# A helical minibinder against a streptococcal NTF2 family protein

The site on this nuclear transport factor 2 family protein from Streptococcus posed a problem of mixed chemistry. Aromatic and aliphatic side chains lay among acidic residues and polar backbone groups, so a binder had to cover greasy surface without stranding a charge or a hydrogen-bonding partner.

Target sequence: MKTKLGMMPFWVALLLMGCGSQQEQTGQIEKAQQIRTEHSQSDKKEETVLTQADKDSMIAIFEQMRQAMIDKDMATLDAILPDDYVAVHITGRTQTKAEWLADIENGEMNYYDFLDTEYSFSQEGDRVLMQVKQRIHAKIYGSEGTWSVPGDRYFQKRDGKWQIIG

Starting binder, 90 residues: GEEEEEEELEELAEMFEEILENKGEKSDEEVVEELLIVIRQLFKLMKRSGGNSEEAKELLSGILQELREFMDEEDFDDFIARNFFGDATR

Predicted complex (target, then binder):
Amino acid sequence: MKTKLGMMPFWVALLLMGCGSQQEQTGQIEKAQQIRTEHSQSDKKEETVLTQADKDSMIAIFEQMRQAMIDKDMATLDAILPDDYVAVHITGRTQTKAEWLADIENGEMNYYDFLDTEYSFSQEGDRVLMQVKQRIHAKIYGSEGTWSVPGDRYFQKRDGKWQIIG
Amino acid sequence: GEEEEEEELEELAEMFEEILENKGEKSDEEVVEELLIVIRQLFKLMKRSGGNSEEAKELLSGILQELREFMDEEDFDDFIARNFFGDATR
Repeated sequence: MKTKLGMMPFWVALLLMGCGSQQEQTGQIEKAQQIRTEHSQSDKKEETVLTQADKDSMIAIFEQMRQAMIDKDMATLDAILPDDYVAVHITGRTQTKAEWLADIENGEMNYYDFLDTEYSFSQEGDRVLMQVKQRIHAKIYGSEGTWSVPGDRYFQKRDGKWQIIG
Repeated sequence: GEEEEEEELEELAEMFEEILENKGEKSDEEVVEELLIVIRQLFKLMKRSGGNSEEAKELLSGILQELREFMDEEDFDDFIARNFFGDATR
């Protein structure tokens, strides 16, 4: 009898939905870089909750995560991502943290470079949405290419430190 | 359960093999349309299972190779971008 299976998850495909990070926002390429090195002009005029140091910290964590994906540094990825992290793909598939990390480790998802990155930030209650415009050079189940793929992340400050929460 | 998921996977693999056997008798558009039907059903199966077999991964890779062969390059790149990269946060 056999059965199955349950070895490595393949939950990598999403439909176009679920990006929530898009669109009409003001996530402009140049503004994201400005936010990383200076403040956004509109956030500065209203009550600014985020300092530049906050933004720099969140960017540093995200860039560390991306480099760990390229290097297959599983220990760093495990440390950066919360234990209850769930990857949600465009098709609505989900992967647990362990499943997502396994796809990187086993070579089904190979990340080679992240290009043309721009960041913008918006405060959403007790968490921050960091919107990320980027291009990803990767090989995905035997298909290699460079694609425009948003990398938006939610952050929250916990115990005095910024953390990716989703 | 797992037995039903394995059986569904075998059915999808058979559909894929049939597409391969008949592709020389069909237009590229017809082959792509049939491949898209199979890969979308495979996506749904993989979503329900929560964990994926090597057989499901191999089938997915094979379907992608055929899609790349029969779709024009721009359409395939767009398909990959829309379906294989997503917002990991939502």

All structures and binding effects described here were computed, and none is an experimental result. Each variant was built on and compared with the parent, the best design up to that point. The starting design had no reliably predicted way of sitting on the target.

## The binder's helices and a connecting loop

A81V, in helix 4, ranked far better than the start and became the parent. The model now placed the binder with confidence, V81 resting against target W147. Valine's extra methyl groups probably offered the indole a surface that alanine could not.

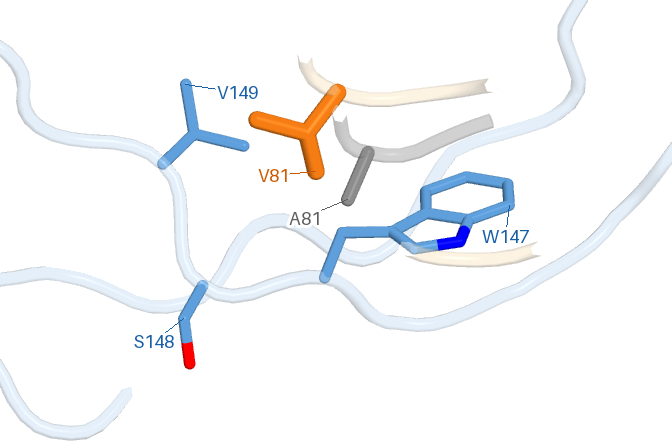
A81V near target W147, S148 and V149, with the old side chain gray, the new one orange and target residues blue. Only one of the repeated predictions is pictured each time, with dashes for its possible hydrogen bonds; the text follows the consensus of the predictions, so the two can differ.

L60Q, in helix 3, ranked far worse. The leucine had lain against target Y141, and with glutamine the placement became uncertain. A polar amide was presumably a poor cover for the aromatic ring.

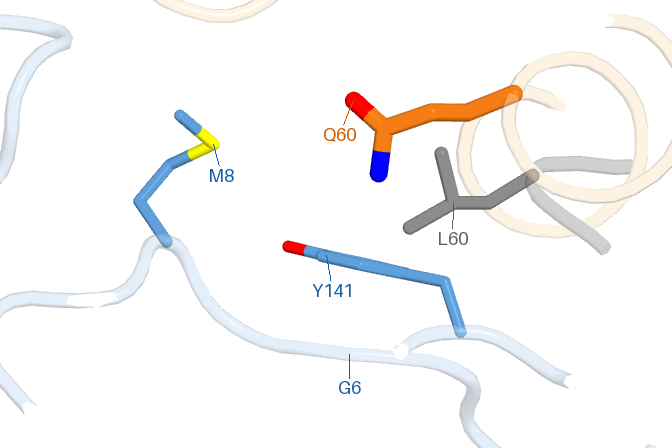
L60Q with target G6, M8 and Y141.

With R68K, also in helix 3, the design ranked far worse. Arginine had donated a hydrogen bond to the backbone of target E144, whereas lysine only grazed that residue and the binder shifted. The charge was unchanged, which suggested that the reach and geometry of the guanidinium mattered.

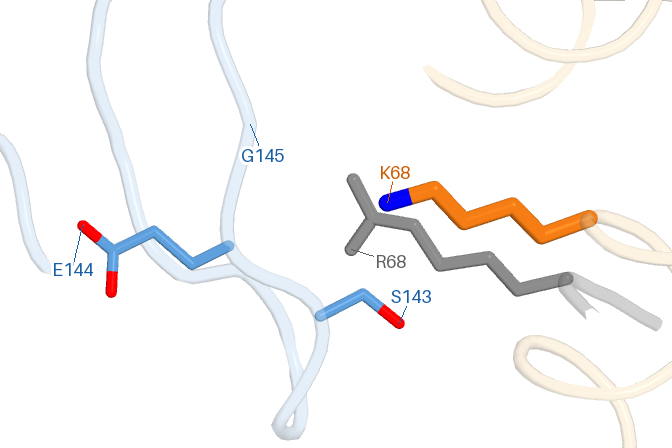
R68K with target S143, E144 and G145.

The loop mutation G51N left the ranking about level, and glycine stayed. The binder moved, but neither residue made a lasting contact with the target.

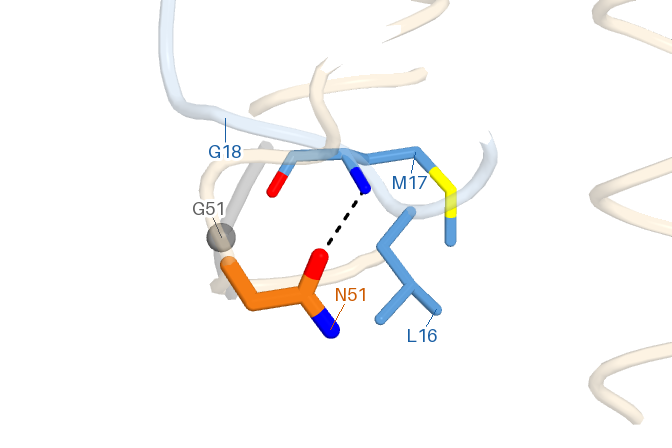
G51N near target L16, M17 and G18, with the old binder laid onto the new pose.

F76G, in helix 4, ranked far worse. The phenylalanine had only brushed target S143, too little to explain why the model could no longer settle on an arrangement. Glycine may have weakened the helix or left a hole in the binder's own core.

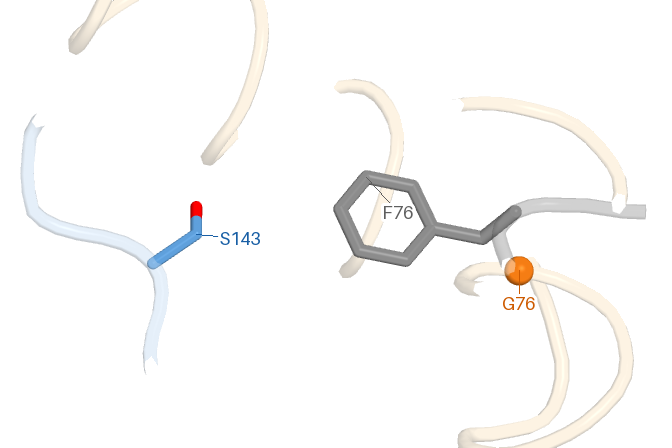
F76G near target S143, with the variant laid onto the earlier design's pose.

Back in helix 3, L64K also ranked far worse. Leucine had made light contact with target I140, Y141 and S143, while the lysine variant could not be placed reliably. A charge beside this largely nonpolar patch was probably costly.

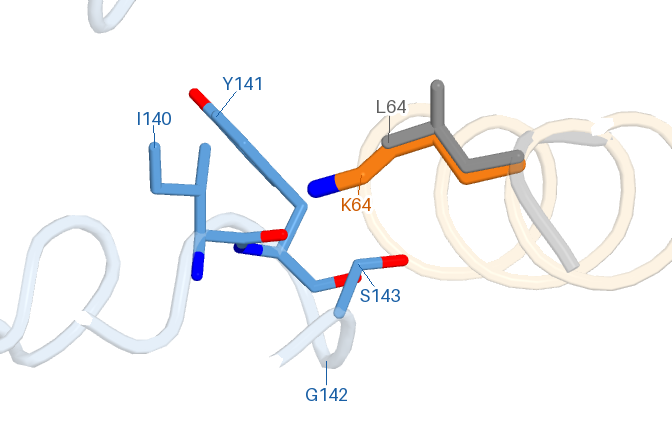
L64K near target I140, Y141, G142 and S143, with the variant laid onto the earlier design's pose.

## Helix 4 and the tail beyond it

G86P ranked better and joined V81 in the parent. Glycine had skimmed target I90, but after the binder shifted, proline nestled against target A87, H89 and W100. The backbones of binder N83 and F85 gained hydrogen bonds to target R93 and H89, respectively, and F85 reached target M109. Proline likely both added nonpolar surface and stiffened the tail in a useful shape.

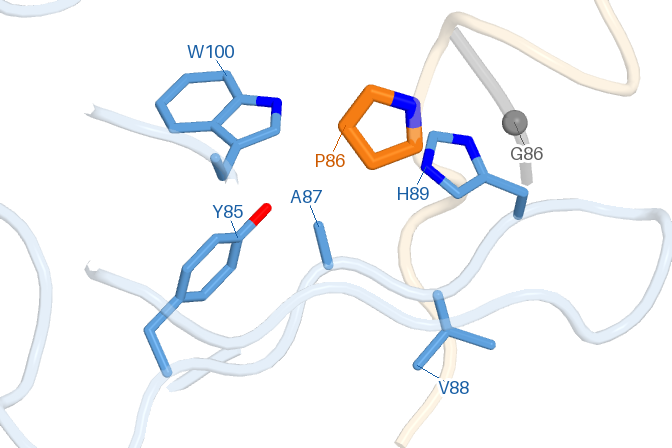
G86P with target Y85, A87, V88, H89 and W100, the old binder laid onto the new pose.

Reversing a helix 4 charge with D77K gave a design that ranked worse. Aspartate had both touched target W147 and hydrogen bonded to it. Lysine kept the touch in a shifted complex but lost the bond, plausibly because its side chain could not act as an acceptor.

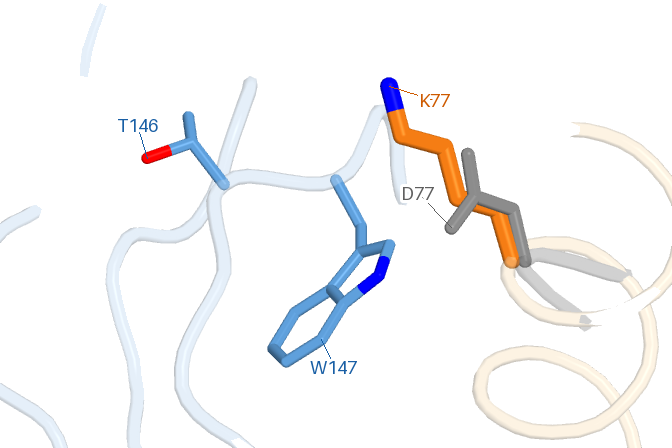
D77K with target T146 and W147, the old binder laid onto the new pose.

F84V, at the end of helix 4, ranked worse. Phenylalanine had spanned target M109, I140 and Y141; valine lost M109, though its backbone bonded to target H89. As the binder moved, its F85 also left M109, and its P86 traded target A87 for M109. The smaller side chain apparently filled this patch less well.

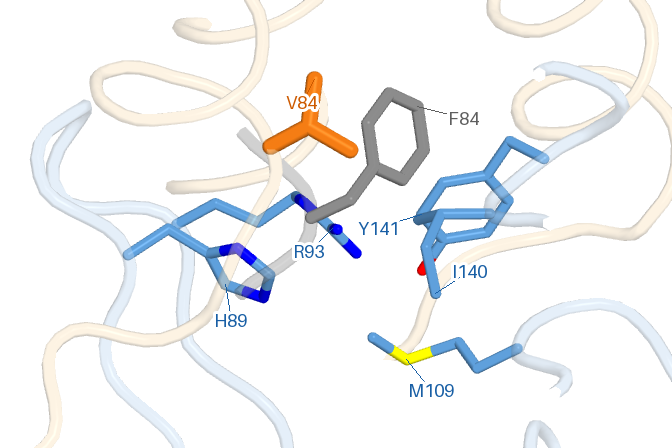
F84V with target H89, R93, M109, I140 and Y141.

## Binder positions 68, 77, 81 and 82

The double mutation R68N/D77M ranked far worse. N68 lost arginine's bond to target E144, while M77 stayed against target W147 and bonded to it through its own backbone. Binder F85 left target M109, although new contacts formed with target I90, T91 and R93. The damage could not be assigned to either mutation alone.

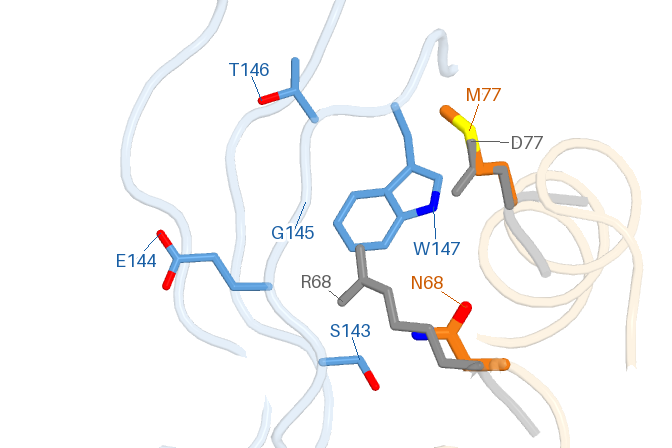
R68N/D77M with target S143, E144, G145, T146 and W147.

R68I ranked worse. Isoleucine had no steady hold on the target, and the binder shifted. Binder F43 met target R93 and binder R82 formed a backbone bond with target I90, but these gains seemingly did not repay the lost bond to target E144, which no replacement for R68 had kept.

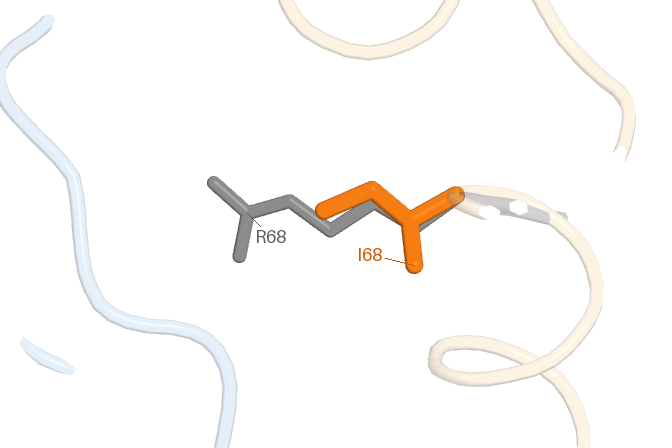
R68I with the old binder laid onto the new pose and no target residue close enough to draw.

For R82Q, in helix 4, the ranking hardly moved. Glutamine lay against target I90 as arginine had and added a backbone-to-backbone bond with it, while the shifted binder brought its V81 to target V149. The positive charge seemed dispensable.

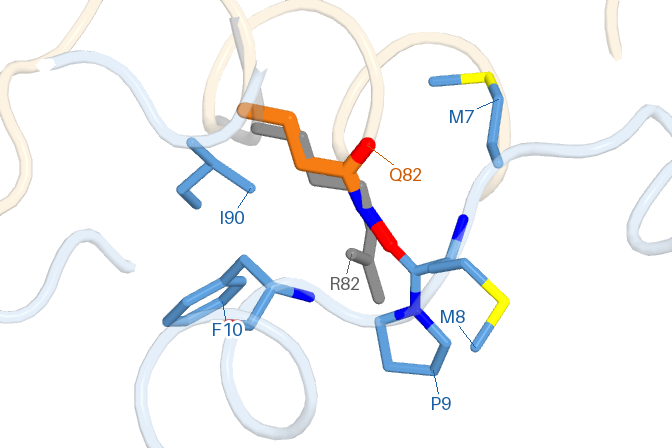
R82Q with target M7, M8, P9, F10 and I90, the old binder laid onto the new pose.

R82K likewise ranked about the same, so the parent kept arginine. Lysine preserved the contact with target I90 and made the same backbone bond as glutamine. Any of these long side chains appeared to serve.

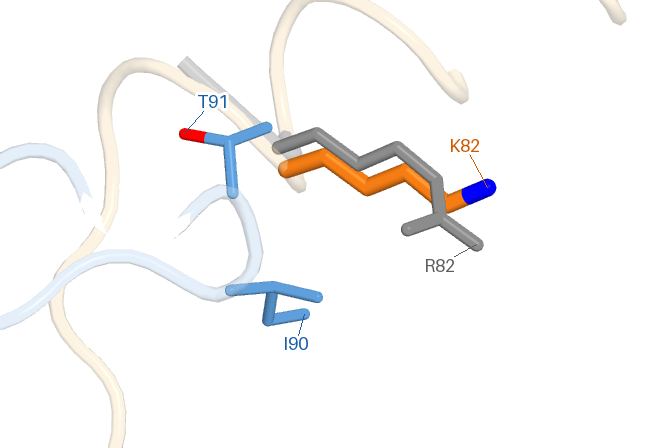
R82K with target I90 and T91.

V81Q ranked worse. Valine's nonpolar contact with target W147 gave way to a hydrogen bond with the backbone of target S148. Together with the alanine result, this suggested that the position needed some hydrophobic bulk, for which a polar bond was no substitute.

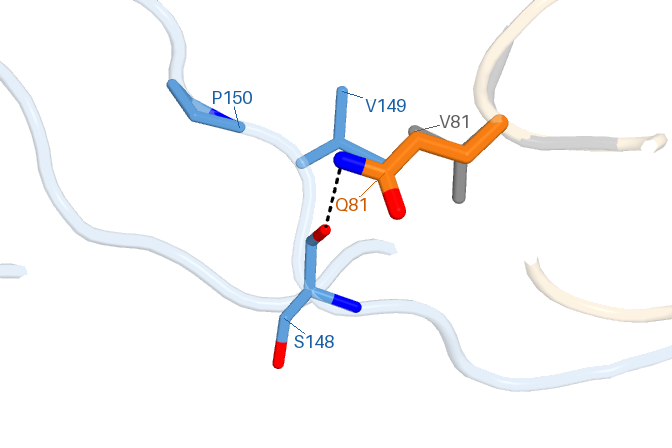
V81Q with target S148, V149 and P150, the old binder laid onto the new pose.

## The pocket around binder F85

F85W ranked far worse. Phenylalanine had sat among target M109, Y111, I136, I140, W147 and V149, its backbone bonded to target H89. Tryptophan gave up M109, I140, W147 and the H89 bond, instead touching target P150 and bonding to its backbone. The binder shifted and picked up contacts with target V149 and Y154 elsewhere, but the indole was probably too large to seat as the phenyl ring had.

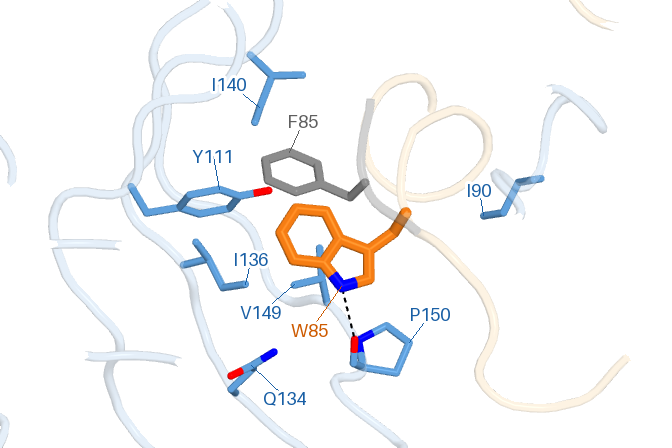
F85W with target I90, Y111, Q134, I136, I140, V149 and P150.

The subtler F85Y ranked far worse too. Tyrosine kept the bond to target H89 and all the pocket contacts except M109; elsewhere binder K57 left target Y141 and binder V81 reached target V149. These modest changes did not account for so large a fall. Burying a hydroxyl without a partner was one possible cause.

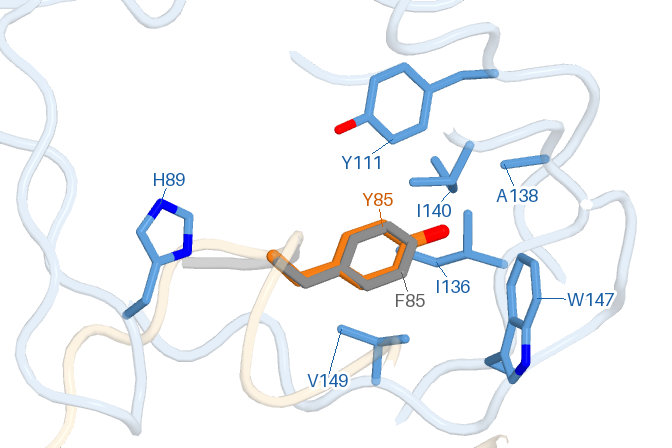
F85Y with target H89, Y111, I136, A138, I140, W147 and V149.

## The surfaces around target W147, Y141 and D152

D77E ranked better and was carried forward. Glutamate still lay against target W147 but exchanged aspartate's hydrogen bond for one to the backbone of target S148. The binder shifted, bringing its F76 against target S143 and its V81 against target V149, and bonding its R82 backbone to target I90, though its F85 left target M109. The extra methylene probably let the carboxylate find an acceptor role in a better overall fit.

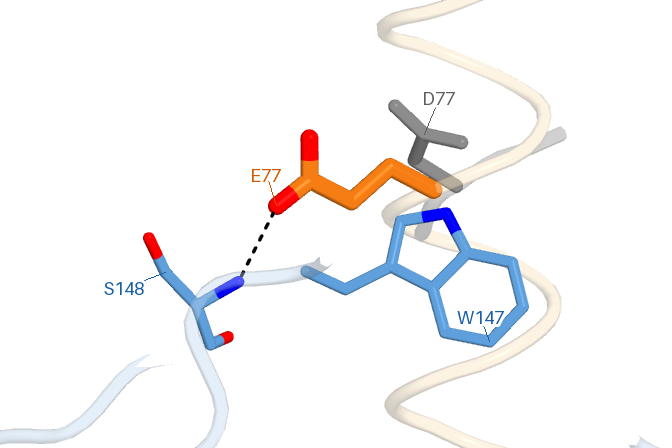
D77E with target W147 and S148.

L60M/D87N ranked better and became the parent. Methionine covered target Y141 as leucine had. In the tail, aspartate had sat close to the like charge of target D152; asparagine kept the backbone bond with target V88, touched target P150 and D152, and bonded to the D152 backbone. Binder M46, I80 and F85 also gained contacts with target Y141, I140 and M109, respectively. Relief of charge repulsion was a plausible reason, but neither mutation was tested alone.

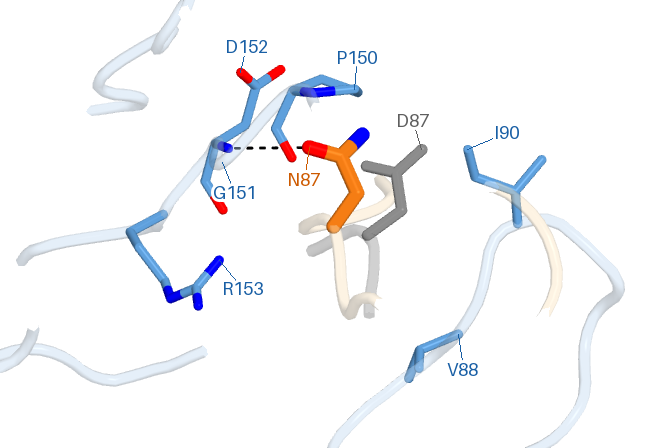
D87N with target V88, I90, P150, G151, D152 and R153.

## The assembled interface

The best design combined L60M/D77E/V81/G86P/D87N, with V81 coming from A81V. It ranked far better than the start and had a confidently predicted interface.

Final binder: GEEEEEEELEELAEMFEEILENKGEKSDEEVVEELLIVIRQLFKLMKRSGGNSEEAKELMSGILQELREFMDEEDFEDFIVRNFFPNATR

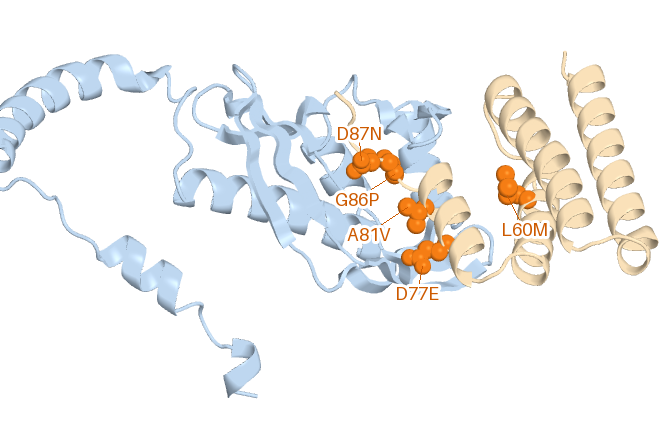
The whole final complex, with the target pale blue, the binder pale orange and side chains that differ from the start as orange spheres.

The predictions favored a hydrophobic center: phenylalanine at binder 85 in the pocket of target Y111, I136 and V149, another at 84 across target M109, I140 and Y141, and valine at 81 near target W147 and V149. Binder 60 and 64 suited nonpolar side chains against target Y141, and phenylalanine at 76 was worth keeping. Proline at 86 fitted against target H89 and W100.

Around that center, they favored arginine at 68 for the target E144 backbone, glutamate at 77 for the target S148 backbone and, less certainly, neutral asparagine at 87 beside target D152. The final model also had salt bridges from binder K47, K57 and R90 to target E99, E108 and E124, respectively, none tested by mutation. Positions 51 and 82 tolerated the changes tried. The modelled results argued against polar or charged side chains at 60, 64 and 81, lysine at 77, replacing R68, shrinking 76 or 84, and enlarging the ring at 85, even by a hydroxyl.